Shaping a nanobody loop against a PqqA binding protein

An isoleucine on an exposed strand marks the centre of this site on the PqqA binding protein from Acetobacteraceae, offering both its backbone and its side chain to a nanobody. Structures and outcomes here all come from prediction, without laboratory measurement.

Target: MTPLTEQDSPGFTRGYRLQHDKVRDQWLIQAPERALIADPIAAIVLQLLDGKRSVASIIDELCSRFDAPRETIAHDVMALLSGLIEKRVLRL

Starting nanobody: QVQLVESGGGVVQAGGSLRLSCAASGSKYKILIMAWYRQAPGNVRRLVAAIDVATGATNYEDSVRGRFTISRDNAENTVSLQMNSLKPEDTAIYYCNVIEETDNPFLRIESWGQGTQVTVSS

Co-folded model of the target and the binder:
């Protein structure tokens, strides 16, 4: 088990991609056997993942867009990304 | 991964009724929403009706309100669509749709059935 840090730069594991369903205005993680609907905040975070941006940079970007404490944004971003890394949807 | 099996489609004359049923099995997580969508030839798949499993709250497309009723049967993980006063414009493939929670609060699993044809002749 590798704990996620803000210095990590996660990206999608091979076979997973982010897709926009324009008809329903929903963002989905497309996997080989299923689709995962991302809530609006998760969709923003996932759109910023390129395997090169650090988690810290993603958190800072969200802080510039939303009027919320950094510690709140960081907690939510870390929880989302850690869960996806555990499921191997994302990789470090 | 949930498996969805639709039944109840067929051919009916305008003004008639049909009842669609969808059985969900193999769910690993709590089902949050059960819904019916439809897709007419040349059109996108659109929501017809949805039911929130926890609250029982329903939502209907305007064109079917008052004619269609979505319900969950006493057998859990089965959703039905009672379709009354059918019109030729109701002709479509009807798809069962299920939204499941996951252990990640930011994500949901969406599953679709293979669809059942409803044809309303005038």
């Amino acid at each position: 088990m590798t704990p996620l840090t803000e210095q990590d730069s996660p990206g999608f594991t091979r076979g997973y991609r982010l897709q926009h369903d324009k008809v329903r205005d929903q963002w989905l993680i497309q996997a080989p056997e299923r689709a995962l609907i991302a809530d609006p905040i998760a969709a923003i975070v996932l759109q910023l993942l390129d395997g090169k941006r650090s988690v810290a940079s993603i958190i800072d970007e969200l802080c510039s867009r939303f009027d919320a404490p950094r510690e709140t944004i960081a907690h939510d971003v870390m929880a989302l990304l850690s869960g996806l890394i555990e499921k191997r949807v994302l990789r470090l | 991964q949930v498996q969805l099996v639709e039944s109840g489609g067929g051919v009916v004359q305008a003004g008639g009724s049909l009842r669609l049923s969808c059985a969900a099995s193999g769910s690993k997580y709590k089902i949050l929403i059960m819904a019916w969508y439809r897709q007419a030839p040349g059109n996108v798949r659109r929501l017809v009706a949805a039911i929130d499993v926890a609250t029982g709250a329903t939502n209907y497309e305007d064109s079917v309100r008052g004619r269609f009723t979505i319900s969950r049967d006493n057998a859990e993980n089965t959703v039905s669509l009672q379709m009354n006063s059918l019109k030729p414009e109701d002709t479509a493939i009807y798809y069962c749709n299920v939204i499941e929670e996951t252990d990640n609060p930011f994500l949901r699993i969406e599953s679709w059935g293979q669809g059942t044809q409803v044809t309303v002749s005038s």

Numbering runs sequentially along each chain. The nanobody's third binding loop, CDR3, pairs its backbone with target Ala35, Ile37 and Asp39. Its Phe106 and Leu107 reach the neighbouring helical surface, while Asp103 and Glu110 form salt bridges with target Lys87 and Arg24, respectively. Every mutation is in the nanobody and is judged against the baseline, the best design so far.

The first design has lysine in place of Tyr29, leucine in place of Asp103 and histidine in place of Leu107. Predicted affinity declines sharply, and no reliable complex emerges. Losing the bridge to target Lys87 and putting a polar ring beside target Ala38 and Leu84 are both plausible causes.

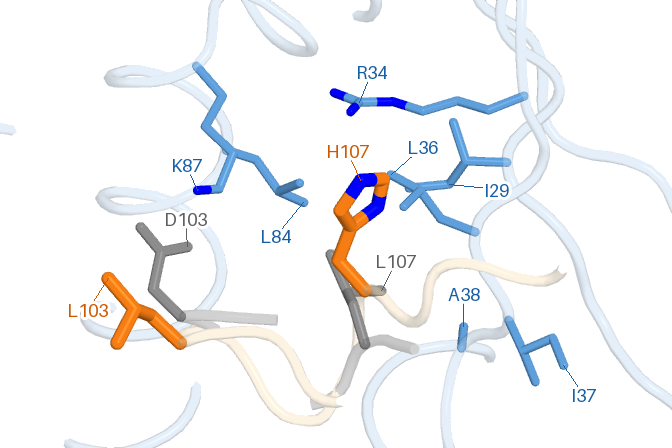
Leu103 and His107, overlaid on the earlier pose near target Ala38, Leu84 and Lys87, with old side chains gray, new ones orange and target residues blue. The close-ups each come from a single predicted structure, whose polar contacts are dashed; the discussion ignores those that don't recur across predictions.

With serine in place of Ala57 and arginine in place of Pro105, the nanobody is predicted to bind more favorably, and both mutations enter the baseline. Position 57, in CDR2, makes no steady contact either way. Arg105 forms a salt bridge with target Asp76 where proline offered nothing, making it the likelier contributor.

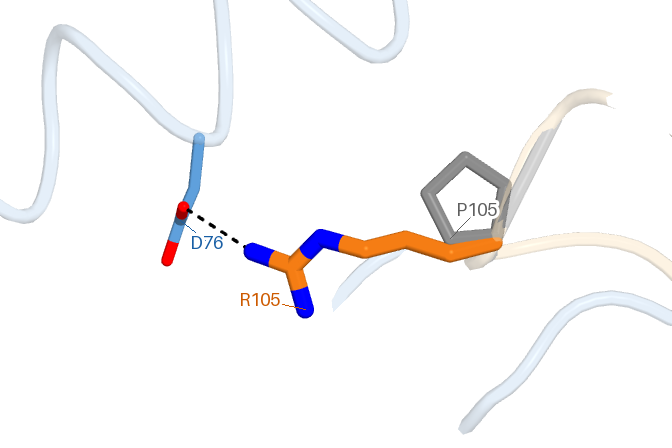
Arginine replacing Pro105, with target Asp76.

Following substitution of asparagine for Phe106 and tyrosine for Arg108, predicted binding is severely impaired. Both positions keep their backbone hydrogen bonds, but the small, polar Asn106 loses the ring's packing against target Asp76 and Leu80. Nanobody Glu110 also loses its backbone bond to target Ala35.

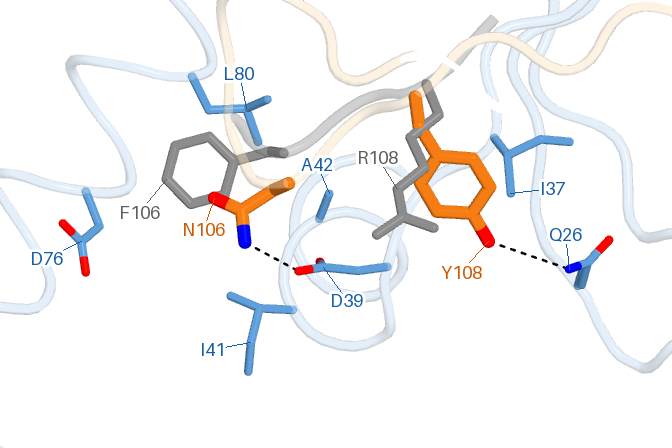
Asn106 and Tyr108, with target Ile37, Asp39, Asp76 and Leu80.

With leucine in place of Ile99 and aspartate in place of Phe106, predicted recognition is far poorer, and the binding geometry is uncertain. Ile99 only grazes target Ile37, whereas Asp106 would put a negative charge near target Asp39 and Asp76, probably inviting repulsion.

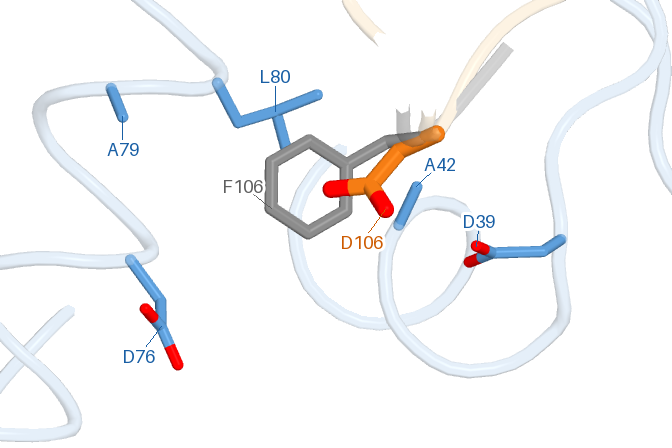
Aspartate replacing Phe106, with target Asp39, Asp76 and Leu80.

Another design has tryptophan in place of Tyr29, glycine in place of Asn104, leucine in place of Phe106 and arginine in place of Ile109. Computed affinity falls steeply, leaving no trustworthy pose. Of the original residues, only Phe106 packs substantially on the target. Leucine may replace its flat ring poorly, though the other mutations obscure the cause.

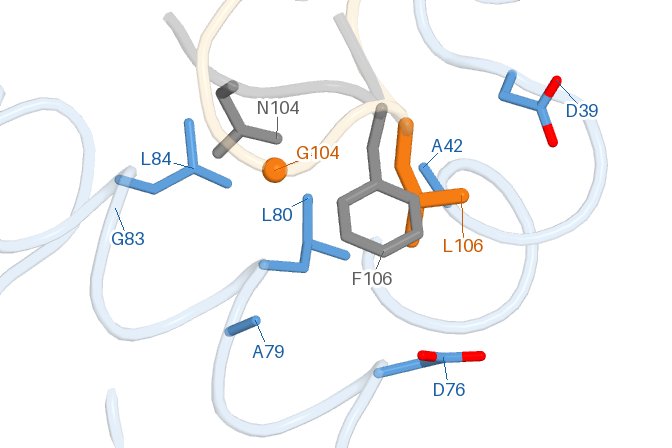
Gly104 and Leu106, with target Asp76, Ala79 and Leu80.

With threonine in place of Arg105 and tyrosine in place of Leu107, the complex is predicted to form less favorably. Threonine gives up the bridge to target Asp76. Tyrosine keeps target Leu84 but exchanges Ala38 for Leu36, a rearrangement that apparently does not compensate.

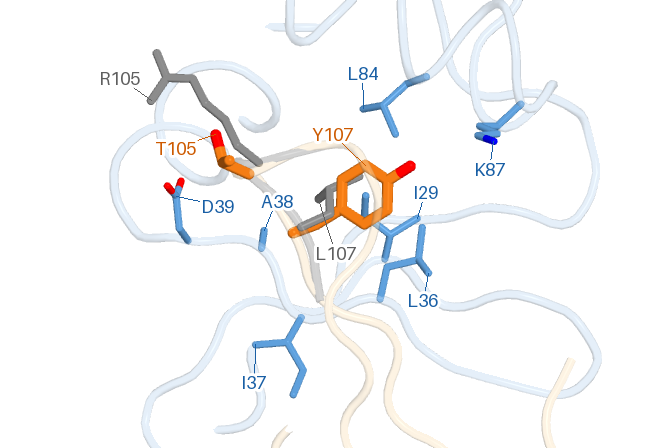
Thr105 and Tyr107, with target Leu36, Asp39 and Leu84.

Following substitution of proline for Lys30 and Arg105, phenylalanine for Leu107 and leucine for Arg108, modelled binding is greatly impaired. No dependable structure is available to explain this, although Pro105 cannot supply the charge that paired with target Asp76.

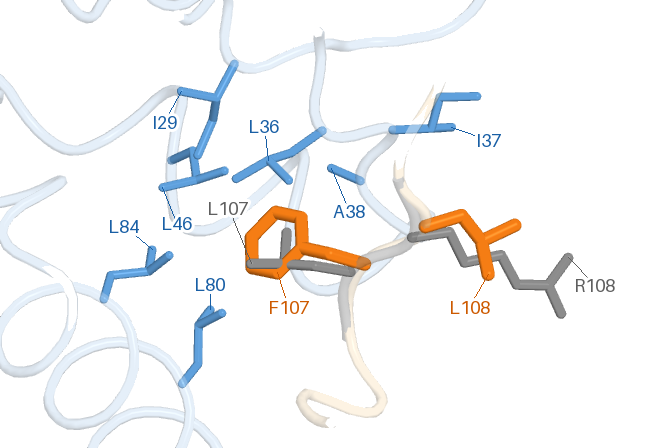
Phe107 and Leu108, with target Ile29, Ile37 and Leu84.

With arginine in place of Asp103, tyrosine in place of Leu107 and valine in place of Ile109, predicted recognition is much poorer. The charge reversal removes the bridge to target Lys87 and may repel that lysine. Tyr107 again loses target Ala38, while Val109, like isoleucine, only brushes the strand.

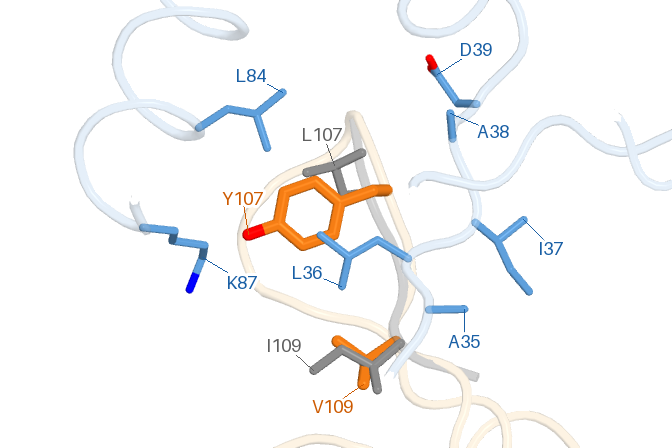
Tyr107 and Val109, with target Ala35, Leu36 and Lys87.

Next come leucine in place of Tyr29 and Arg108, lysine in place of Arg105 and phenylalanine in place of Leu107. Predicted affinity drops markedly. Yet Lys105 keeps the bridge, Leu108 keeps its backbone bond, and Phe107 reaches further hydrophobic residues, including target Ile29 and Leu46. Phe106 loses its packing on target Asp39, but the contacts do not explain so large a decline.

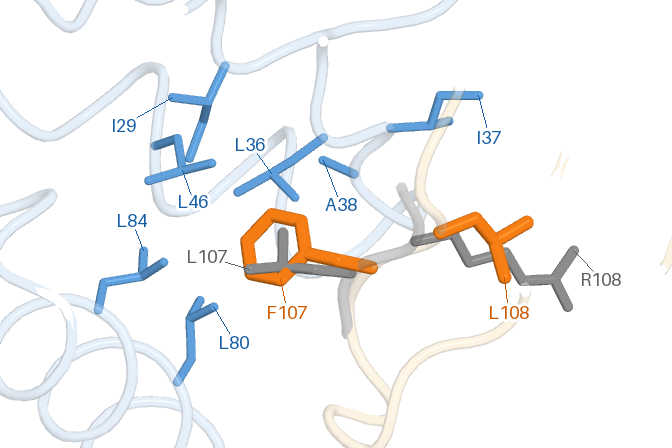
Phe107 and Leu108, with target Ile29, Leu46 and Leu80.

With tyrosine in place of Asn104, leucine in place of Ile109 and aspartate in place of Glu110, the nanobody is predicted to bind more favorably, and all three mutations are carried forward. Tyr104 turns a glancing contact into packing on target Gly83, Leu84 and Lys87, with a hydrogen bond to the Leu80 backbone. Leu109 settles against target Leu36, and the shorter Asp110 keeps the Arg24 bridge while adding packing on target Ala35. Together these gains seem to outweigh loss of the bridge from Arg105.

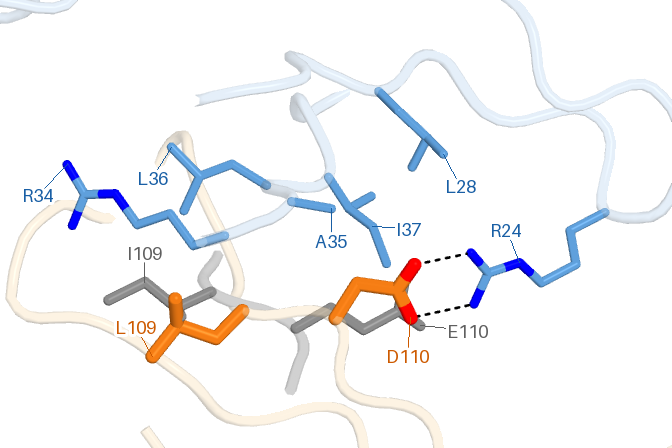
Leu109 and Asp110, with target Arg24, Ala35, Leu36 and Ile37.

Following substitution of serine for Thr55 and Thr102, asparagine for Tyr104 and isoleucine for Leu109, predicted binding improves, giving a new baseline. Neither serine makes steady contact, and Asn104 surrenders the tyrosine's packing. However, Arg105 regains target Asp76 and Phe106 adds target Ala79, perhaps because the loop sits better with a smaller residue at 104. Ile109 stays against target Leu36.

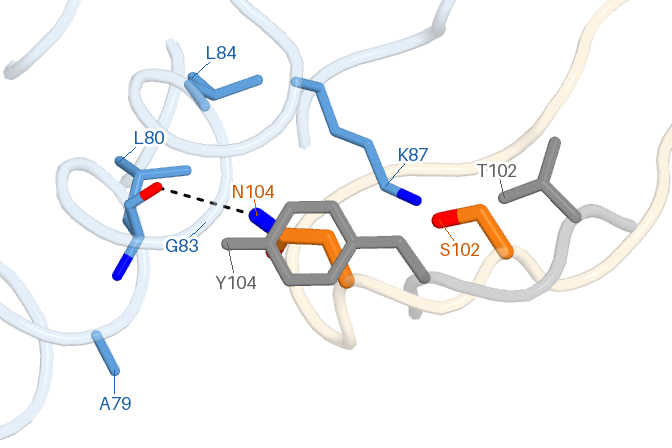
Ser102 and Asn104, with target Leu80, Gly83 and Leu84.

With phenylalanine in place of Leu107 and glutamate in place of Asp110, modelled recognition is poorer. The ring touches more of the hydrophobic patch, but the longer acid, while still bridging target Arg24, loses packing on target Leu28 and Ala35. Nanobody Ile99 also leaves target Ile37, suggesting a looser fit along the strand.

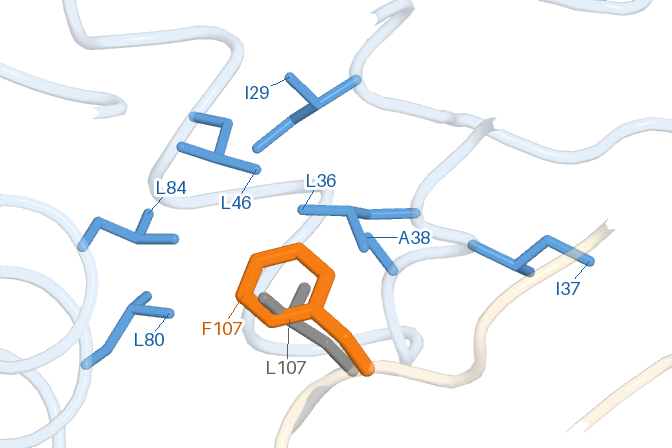
Phenylalanine replacing Leu107, with target Ile29, Leu46 and Leu84.

Tyrosine in place of Asp103 and Arg108, with serine in place of Asn104, leaves predicted affinity about the same, so the baseline stands. Tyr103 trades the salt bridge for packing on target Lys87, Tyr108 adds packing on target Ile37, and Ser104 remains peripheral. The bridge thus appears replaceable, and tolerance of Tyr108 here points to Asn106 as the earlier liability.

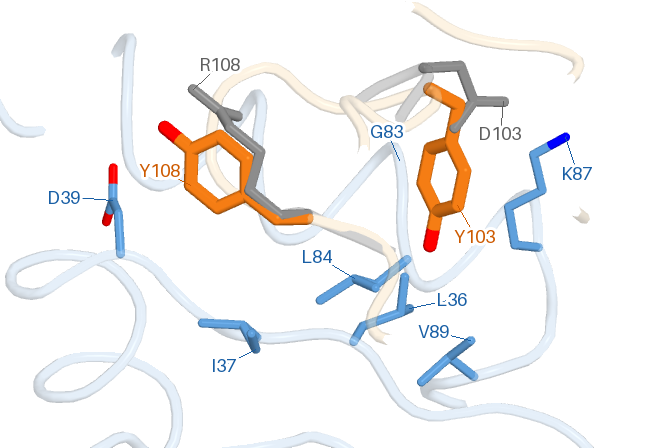
Tyr103 and Tyr108, with target Ile37 and Lys87.

With serine in place of Asn104, tyrosine in place of Phe106 and phenylalanine in place of Leu107, the nanobody is expected to bind about as favorably, and the baseline is retained. Ser104 loses its faint contacts. Tyr106 preserves aromatic packing on target Leu80 and adds a hydrogen bond to the Asp76 backbone. Phe107 again spreads across the patch, so this ring is evidently acceptable in some combinations.

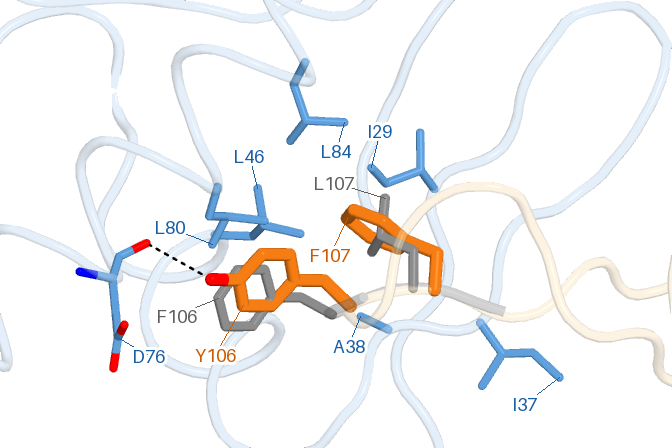
Tyr106 and Phe107, with target Ile29, Asp76 and Leu80.

Following substitution of tyrosine for Phe106, leucine for Arg108 and serine for Asp110, predicted binding is heavily impaired, with no credible docking arrangement. Since Tyr106 can be tolerated, suspicion falls on Ser110, which cannot form a salt bridge with target Arg24, and on Leu108, seen only in designs that fare badly.

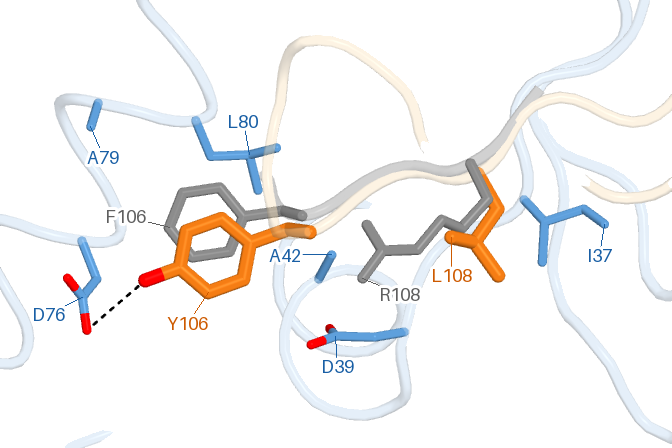
Tyr106 and Leu108, with target Ile37, Asp39 and Leu80.

With proline in place of Arg105, phenylalanine in place of Leu107 and glutamate in place of Asp110, predicted recognition is far poorer. The latter two mutations alone cause a smaller decline, which isolates an added cost of Pro105. It merely grazes target Asp39, and the missing bridge to target Asp76 is a likely reason.

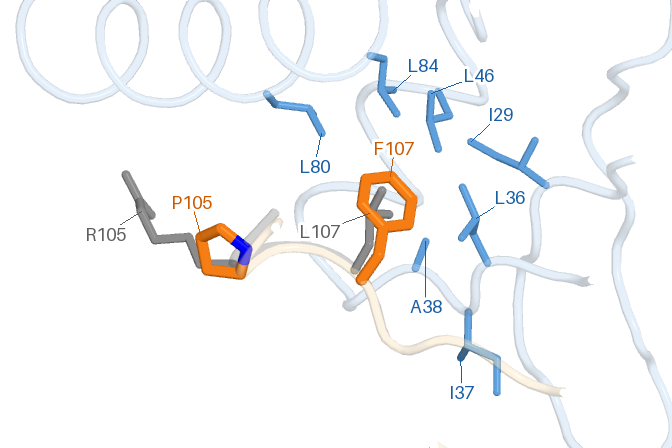
Pro105 and Phe107, with target Ile29, Leu36 and Leu84.

The best design overall is the eleventh, which differs from the start by Ser55, Ser57, Ser102, Arg105 and Asp110. Its interface is confidently modelled, and its predicted binding is far better.

Final nanobody: QVQLVESGGGVVQAGGSLRLSCAASGSKYKILIMAWYRQAPGNVRRLVAAIDVASGSTNYEDSVRGRFTISRDNAENTVSLQMNSLKPEDTAIYYCNVIEESDNRFLRIDSWGQGTQVTVSS

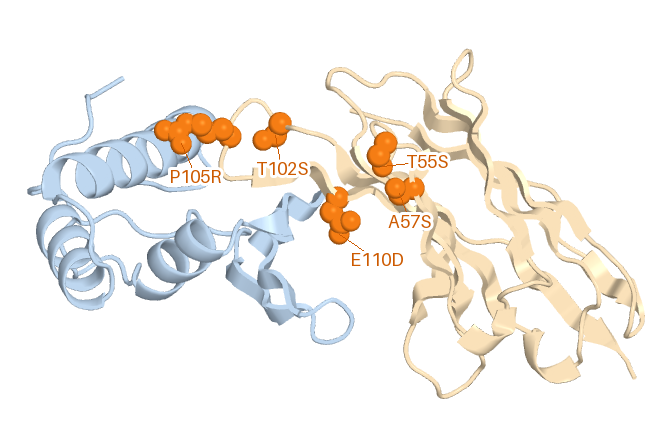
The final complex, with the target pale blue, the nanobody pale orange and side chains that differ from the start as orange spheres.

For this target, the predictions favor a CDR3 whose backbone at 106, 108 and 110 pairs with target Asp39, Ile37 and Ala35. They favor a positive side chain at 105, arginine in the best design, facing target Asp76, and an acid at 110, probably best aspartate, facing target Arg24. Between these, the loop needs an aromatic ring at 106 against target Leu80 and a hydrophobic residue at 107, where leucine suffices, against target Ile29, Ala38 and Leu84. Isoleucine or leucine suits 109, and aspartate or tyrosine at 103 can meet target Lys87. The predictions argue against proline at 105 and, less directly because mutations come in groups, against non-aromatic residues at 106, arginine at 103, tyrosine at 107, leucine at 108 and an uncharged residue at 110.